# Side-chain changes at a nanobody interface with a winged-helix protein

The target is a ribonuclease R winged-helix domain-containing protein from Halobacteria, possibly a single domain of it.

Target sequence: MTGSDDAILEFLKDTGAGHNYQGIANNFEDRGIEISYKTITRRLPKLEGADLVRILPGKGKYYAITERGKGYLDGEADLRDEPDPSK

Starting nanobody, numbered sequentially rather than by an antibody scheme: QVQLVETGGGLVQPGGSLRLSCAASGFAFNDAFMGWARQVPGKGLEWVSYIGLFGTAYYQSSVKGRFTISRDNAKSTVYLQMNSLKPEDTAVYYCARARGLGGYRPGLGNIDYWGQGTQVTVSS

Structure prediction before any mutation:
Amino acid sequence: MTGSDDAILEFLKDTGAGHNYQGIANNFEDRGIEISYKTITRRLPKLEGADLVRILPGKGKYYAITERGKGYLDGEADLRDEPDPSK
Amino acid sequence: QVQLVETGGGLVQPGGSLRLSCAASGFAFNDAFMGWARQVPGKGLEWVSYIGLFGTAYYQSSVKGRFTISRDNAKSTVYLQMNSLKPEDTAVYYCARARGLGGYRPGLGNIDYWGQGTQVTVSS
């Protein structure tokens, strides 16, 4: 998991909707967030493979956050090798 | 070139409130996960709160329900509203830039830049 992954998941949770790659990139650009289209296209398939996002049924590749993805944002981190970096 | 400048510290009685501000410059603020950590006398350094790009907030259990983190991207500023202050909240509070939210256990290892700190003292 990266800081870009956290931002993508946070965005999908905040909007409560499915987005394609360009939609996410456009929303990030509109907000002055410098996470590129290339980064988004590289990270979303990995997040989908981890069941943190899902591709909605229908035409196109629209990604929405899963319950597991919301659980990650609420504190089920997998980014650390230690139980608590403050110790 | 990165600067984080905290203001709003001071002396307050138990049960009182303070609002800390952190003015940020020298980096793309809208891209940054931001937070607060504190240096507690005798206990060392601990994280307090993080906030994501879209306002997702995390709190250490000892401050949850009493502290509120917020951000204003137009002003490149992070805030910490501290209510119901206790003597155990006495510390130097540091604004911090983080590499991410850290998920389940946000911690000091996520922090890559620190401010100079502002003293908060909660005492009768």
């Amino acid at each position: 998991m990266t800081g870009s992954d956290d931002a993508i998941l946070e965005f999908l949770k905040d909007t409560g909707a499915g987005h394609n790659y360009q939609g996410i990139a456009n929303n990030f650009e509109d907000r002055g967030i410098e996470i590129s289209y290339k980064t988004i296209t590289r990270r979303l398939p990995k997040l989908e493979g981890a069941d943190l996002v899902r591709i909605l049924p229908g035409k196109g590749k629209y990604y929405a956050i899963t319950e597991r993805g919301k659980g990650y944002l609420d504190g089920e981190a997998d980014l650390r090798d230690e139980p608590d970096p403050s110790k | 070139q990165v600067q984080l400048v905290e203001t709003g510290g001071g002396l307050v009685q138990p049960g009182g409130s303070l609002r800390l501000s952190c003015a940020a410059s020298g980096f793309a603020f809208n891209d940054a996960f931001m937070g607060w950590a504190r240096q507690v006398p005798g206990k060392g350094l601990e994280w307090v709160s993080y906030i994501g790009l879209f306002g997702t907030a995390y709190y250490q259990s000892s401050v949850k329900g009493r502290f509120t983190i917020s951000r204003d991207n137009a002003k490149s500023t992070v805030y910490l509203q501290m209510n119901s202050l206790k003597p155990e909240d006495t510390a130097v509070y540091y604004c911090a830039r983080a590499r991410g939210l850290g998920g389940y256990r946000p911690g000091l290892g996520n922090i890559d830049y620190w401010g100079q700190g502002t003293q908060v003292t909660v005492s009768s």

All structures and outcomes here are computed predictions, not experimental measurements.

## The CDR2 and CDR3 contact surfaces

The first trial makes the change F54Y in CDR2. The binder's Phe54 lies against the target's Glu10, Phe11, Asp14, Phe28, Arg31 and Ile33, and its backbone hydrogen-bonds to Glu10. Predicted affinity decreases, and the starting design remains the incumbent, the best so far. The variant cannot be placed reliably, but this enclosed site may lack room or a partner for the added hydroxyl.

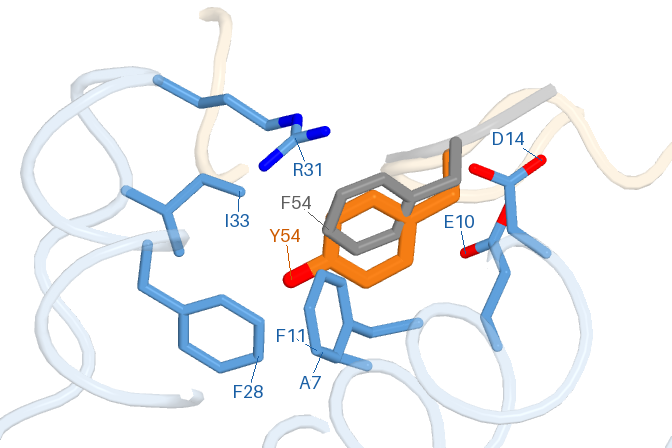
F54Y is overlaid on the earlier pose near target Glu10, Phe11, Phe28 and Ile33, with the old side chain gray, the new one orange and target residues blue. In every panel, a dashed line is a polar contact in that particular model; a bond that most other predictions lack is treated as absent in the text.

In CDR3, G103I replaces a glycine that only grazes the target's Tyr72. The prediction is essentially unchanged, so glycine stays. Isoleucine does rest against Tyr72, but the added contact brings no evident benefit.

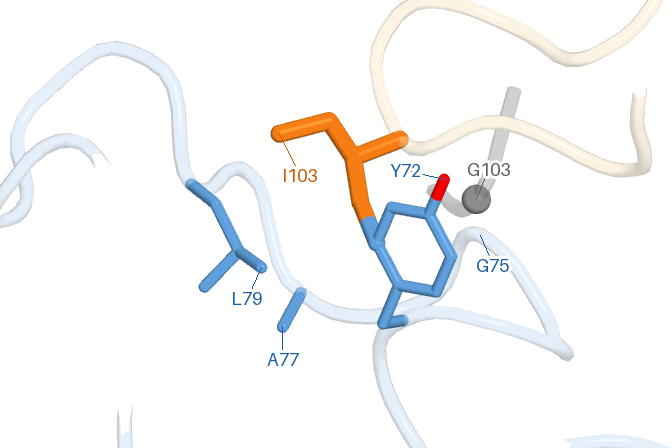
G103I is shown with target Tyr72, Gly75, Ala77 and Leu79.

The neighboring Tyr104, changed in Y104K, lightly brushes the target's Tyr72, Gly75, Ala77 and Arg80. Lysine comes out behind in the prediction and is dropped. No dependable pose emerges, so it is only an inference that this surface prefers an aromatic ring to a flexible, charged chain.

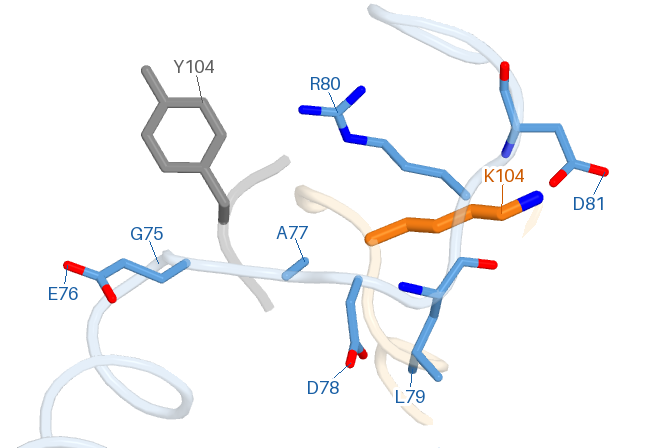
Y104K is overlaid on the earlier pose beside target Gly75, Ala77, Asp78 and Arg80.

Y58L alters a CDR2 tyrosine that contacts the target's Leu73 and Asp74 and hydrogen-bonds to the Leu73 backbone. Predicted affinity increases greatly, and the variant becomes the incumbent. Leu58 keeps only the contact with Asp74. The contacts alone do not explain the gain, although a shorter side chain might let the binder settle more comfortably against this helix end.

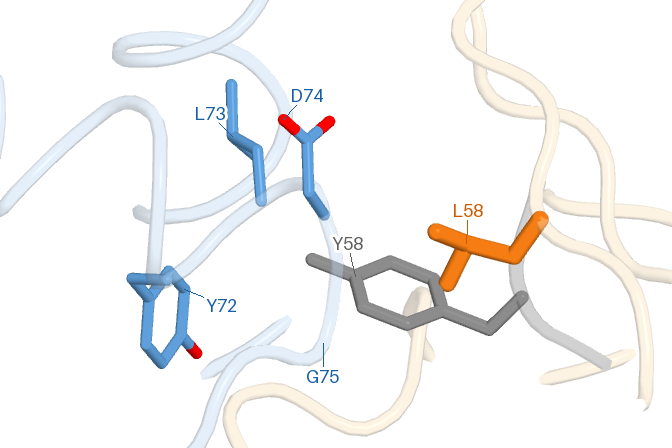
Y58L is shown with target Tyr72, Leu73, Asp74 and Gly75.

R105L changes a CDR3 arginine that has no persistent target contact in the incumbent. The variant comes out far behind in the prediction and is discarded. It has no reliable pose, and direct contacts offer no explanation. The positive charge may complement the acidic target as a whole, or arginine may support the loop's shape.

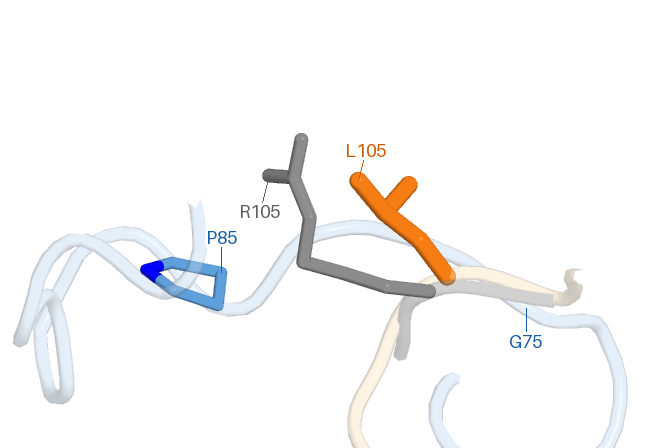
R105L is overlaid on the earlier pose near target Gly75 and Pro85.

Back in CDR2, L53V shortens a leucine that touches the target's Ile33 and bonds through its backbone to Glu10. Predicted affinity decreases, so leucine is retained. Valine preserves both interactions, and the binder's Leu101 gains contact with Glu10, but its Phe54 and Tyr104 lose contact with the target's Asp14 and Asp78, respectively. The β-branched residue may shift how the binder sits.

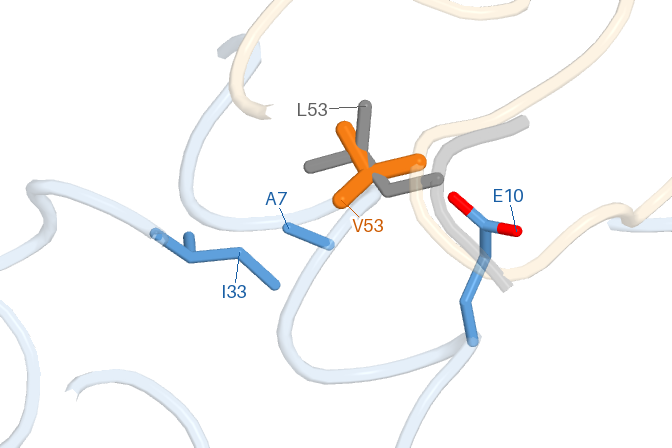
L53V is shown with target Ala7, Glu10 and Ile33.

## The CDR1 side of the interface

A28N places an amide where the binder's alanine makes no lasting contact. Asparagine comes out ahead in the prediction and joins Leu58 in the incumbent. It hydrogen-bonds to the backbone of the target's Gly32, while the binder's Tyr104 picks up contact with target Leu79. The longer, polar side chain probably helps by reaching a loop backbone that a methyl group cannot bond to.

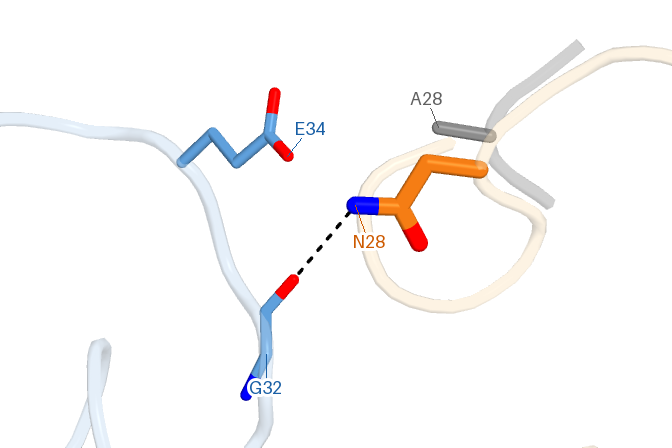
A28N is shown with target Gly32 and Glu34.

The binder's Phe33 covers Gly3, Asp6 and Ala7 on the target's first helix, and the next trial is F33L. Predicted affinity decreases sharply, and phenylalanine stays. Leucine makes no sustained target contact, and the binder's Tyr104 loses target Leu79. Glycine and alanine leave a shallow helical surface, which a broad ring seems better able to reach and cover.

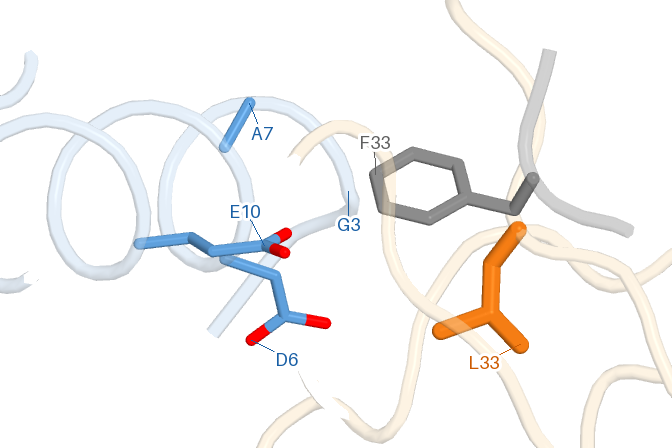
F33L is shown with target Gly3, Asp6, Ala7 and Glu10.

## CDR3 and the surface around target Tyr72

G103N returns to the binder's Gly103, now in faint contact with the target's Tyr72 and Gly75. The variant draws level in the prediction and is not adopted. Asparagine meets the target's Met1 and Tyr72 and forms a backbone hydrogen bond to the latter, while the binder's Tyr104 loses target Leu79. As with isoleucine, more contact here yields no net advantage.

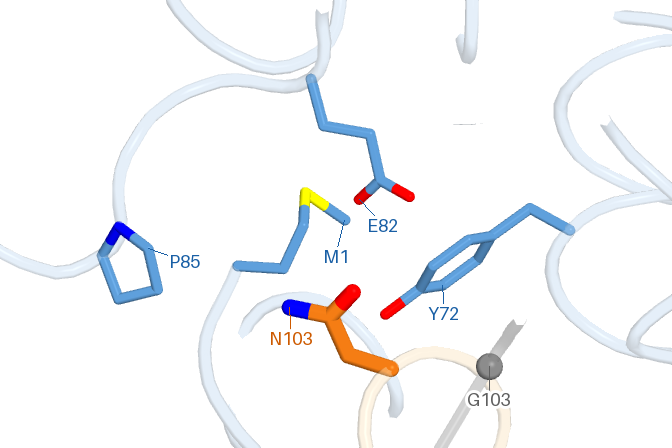
G103N is shown with target Met1, Tyr72, Glu82 and Pro85.

Y104W enlarges a ring that by now rests on the target's Tyr72, Ala77, Asp78 and Leu79. Predicted affinity increases, and tryptophan is carried forward. Trp104 keeps Tyr72 and Asp78 and reaches the target's Leu52, Arg68 and Gly71, while the binder's Pro106 meets target Gly75. The larger indole probably spans the gap between helix and loop more fully.

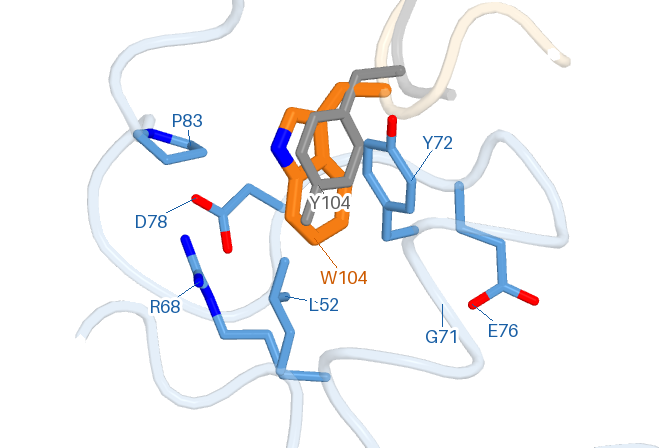
Y104W is shown with target Leu52, Arg68, Gly71, Tyr72 and Asp78.

W104V exchanges that indole, with its contacts on the target's Leu52, Arg68, Gly71, Tyr72 and Asp78, for a small branched group. Valine comes out behind in the prediction, leaving Trp104 in place. It touches only the target's Ala77, and the binder's Pro106 loses its contact. Together with the lysine result, this suggests a need for broad aromatic surface.

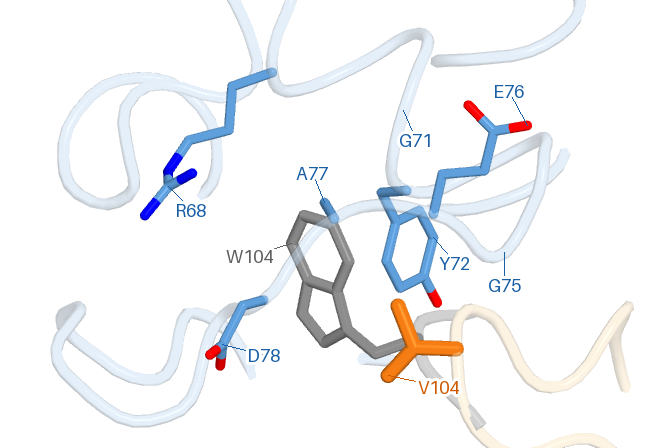
W104V is shown with target Arg68, Gly71, Tyr72, Ala77 and Asp78.

With R105K, the binder's Arg105, still without a stable target partner, becomes lysine. Predicted affinity holds steady, and the incumbent keeps arginine. Lysine likewise finds no lasting partner. That it is tolerated where leucine is not points to positive charge, or at least a long polar side chain, as the useful property.

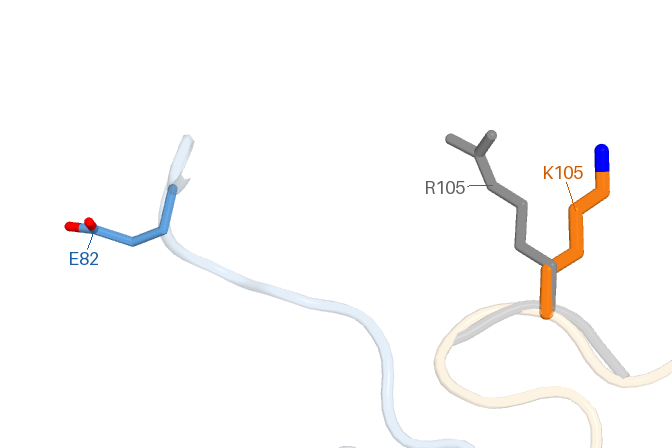
R105K is shown with target Glu82.

## The target's first helix and the Glu34 loop

G55H adds a side chain to a CDR2 glycine whose backbone hydrogen-bonds to the target's Glu10. The prediction is about even, and glycine remains. Histidine loses that bond and only skims Glu10, while the binder's Leu101 gains contact with the same glutamate. These effects may offset each other.

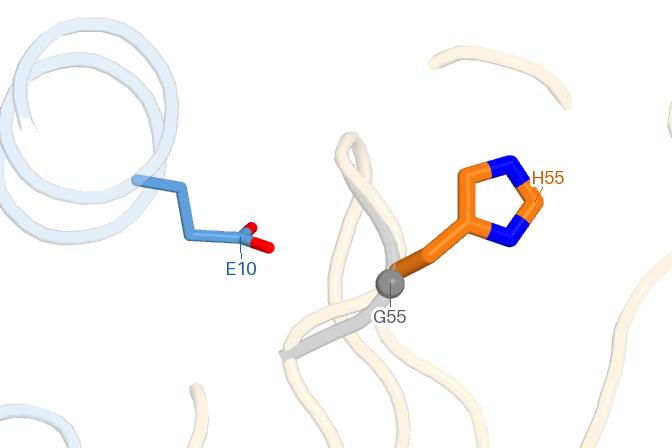
G55H is shown with target Glu10.

In CDR3, R99K replaces an arginine in marginal contact with the target's Gly3. There is no appreciable shift in predicted affinity, so the incumbent stands. Lysine is equally peripheral to Gly3 and preserves the charge, which plausibly accounts for the tie.

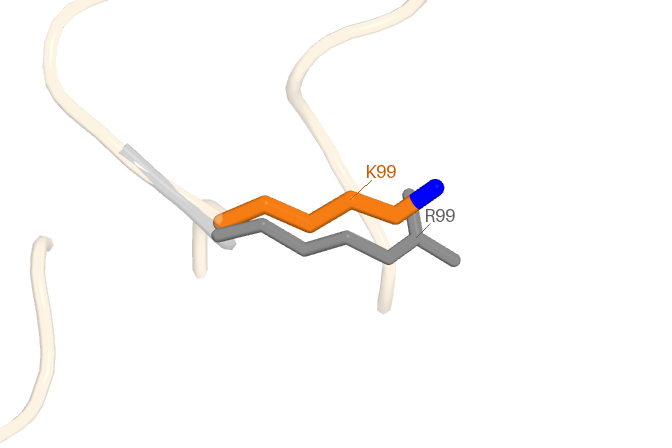
R99K is shown with no target residue near enough to be drawn.

D31S alters a CDR1 aspartate that touches the target's Ile33 and hydrogen-bonds to the Glu34 backbone, close to that glutamate's negative charge. Serine comes out ahead in the prediction and enters the incumbent. It retains the hydrogen bond, though not the Ile33 contact, and the binder's Asn28 now lies against Glu34. Relief of repulsion between the carboxylates is the likely reason.

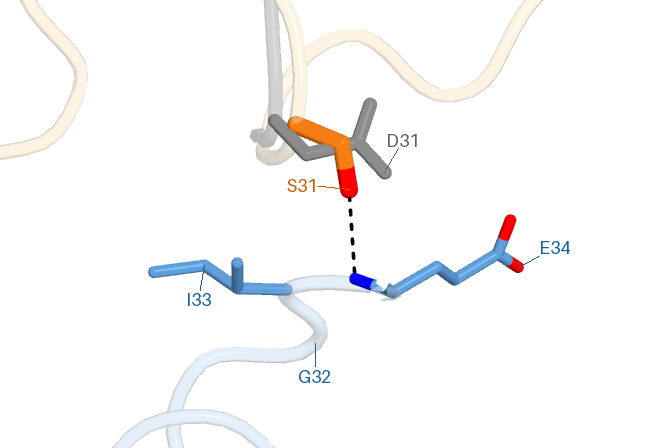
D31S is shown with target Gly32, Ile33 and Glu34.

L101T changes a CDR3 leucine whose backbone hydrogen-bonds to the target's Asp6. Predicted affinity decreases, and leucine is kept. The bond survives and the binder's Thr56 gains contact with target Leu73, but its Pro106 parts from target Gly75. The smaller, β-branched threonine may reshape CDR3, although the contacts do not settle this.

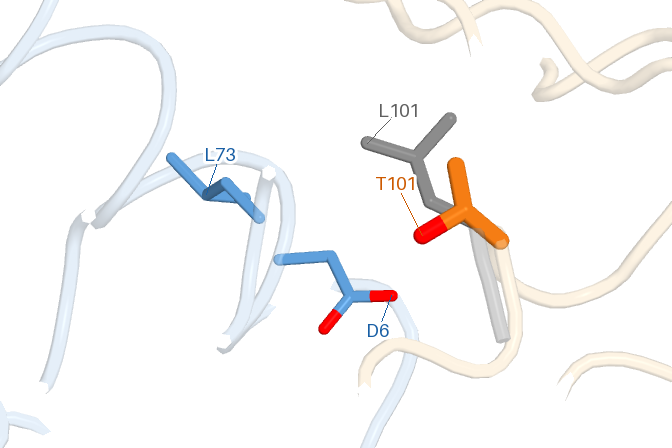
L101T is shown with target Asp6 and Leu73.

## The interface as a whole

The best design combines A28N, D31S, Y58L and Y104W. It comes out far ahead of the start in the prediction, with a confidently modelled interface.

Final sequence: QVQLVETGGGLVQPGGSLRLSCAASGFNFNSAFMGWARQVPGKGLEWVSYIGLFGTALYQSSVKGRFTISRDNAKSTVYLQMNSLKPEDTAVYYCARARGLGGWRPGLGNIDYWGQGTQVTVSS

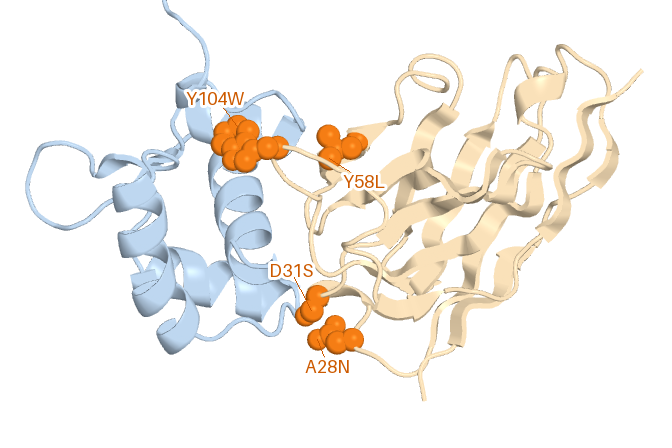
The whole final complex is shown with the target pale blue, the binder pale orange and the side chains that differ from the start as orange spheres.

The predictions favor an interface carried by aromatic side chains. The binder's Phe33 covers the target's first helix, Phe54 occupies the site lined by target Phe11, Phe28 and Ile33, and Trp104 lies against target Leu52, Arg68, Gly71 and Tyr72. Hydrogen bonds from CDR2 to the target's Glu10, and from the backbone of binder Leu101 to target Asp6, accompany this packing. Leucine is preferred to the alternatives tried at binder positions 53, 58 and 101. Neutral polar residues, Asn28 and Ser31, suit the edge facing the target's Glu34 loop, and binder position 105 appears to want a positive charge despite its lack of contacts.

The predictions disfavor a ring hydroxyl at binder position 54, loss of the aromatic ring at 33 or 104, and shorter β-branched residues at 53 or 101. They also count against tyrosine at 58, aspartate at 31 and leucine at 105. The changes tried at 55, 99 and 103 make little predicted difference, even where they add contacts.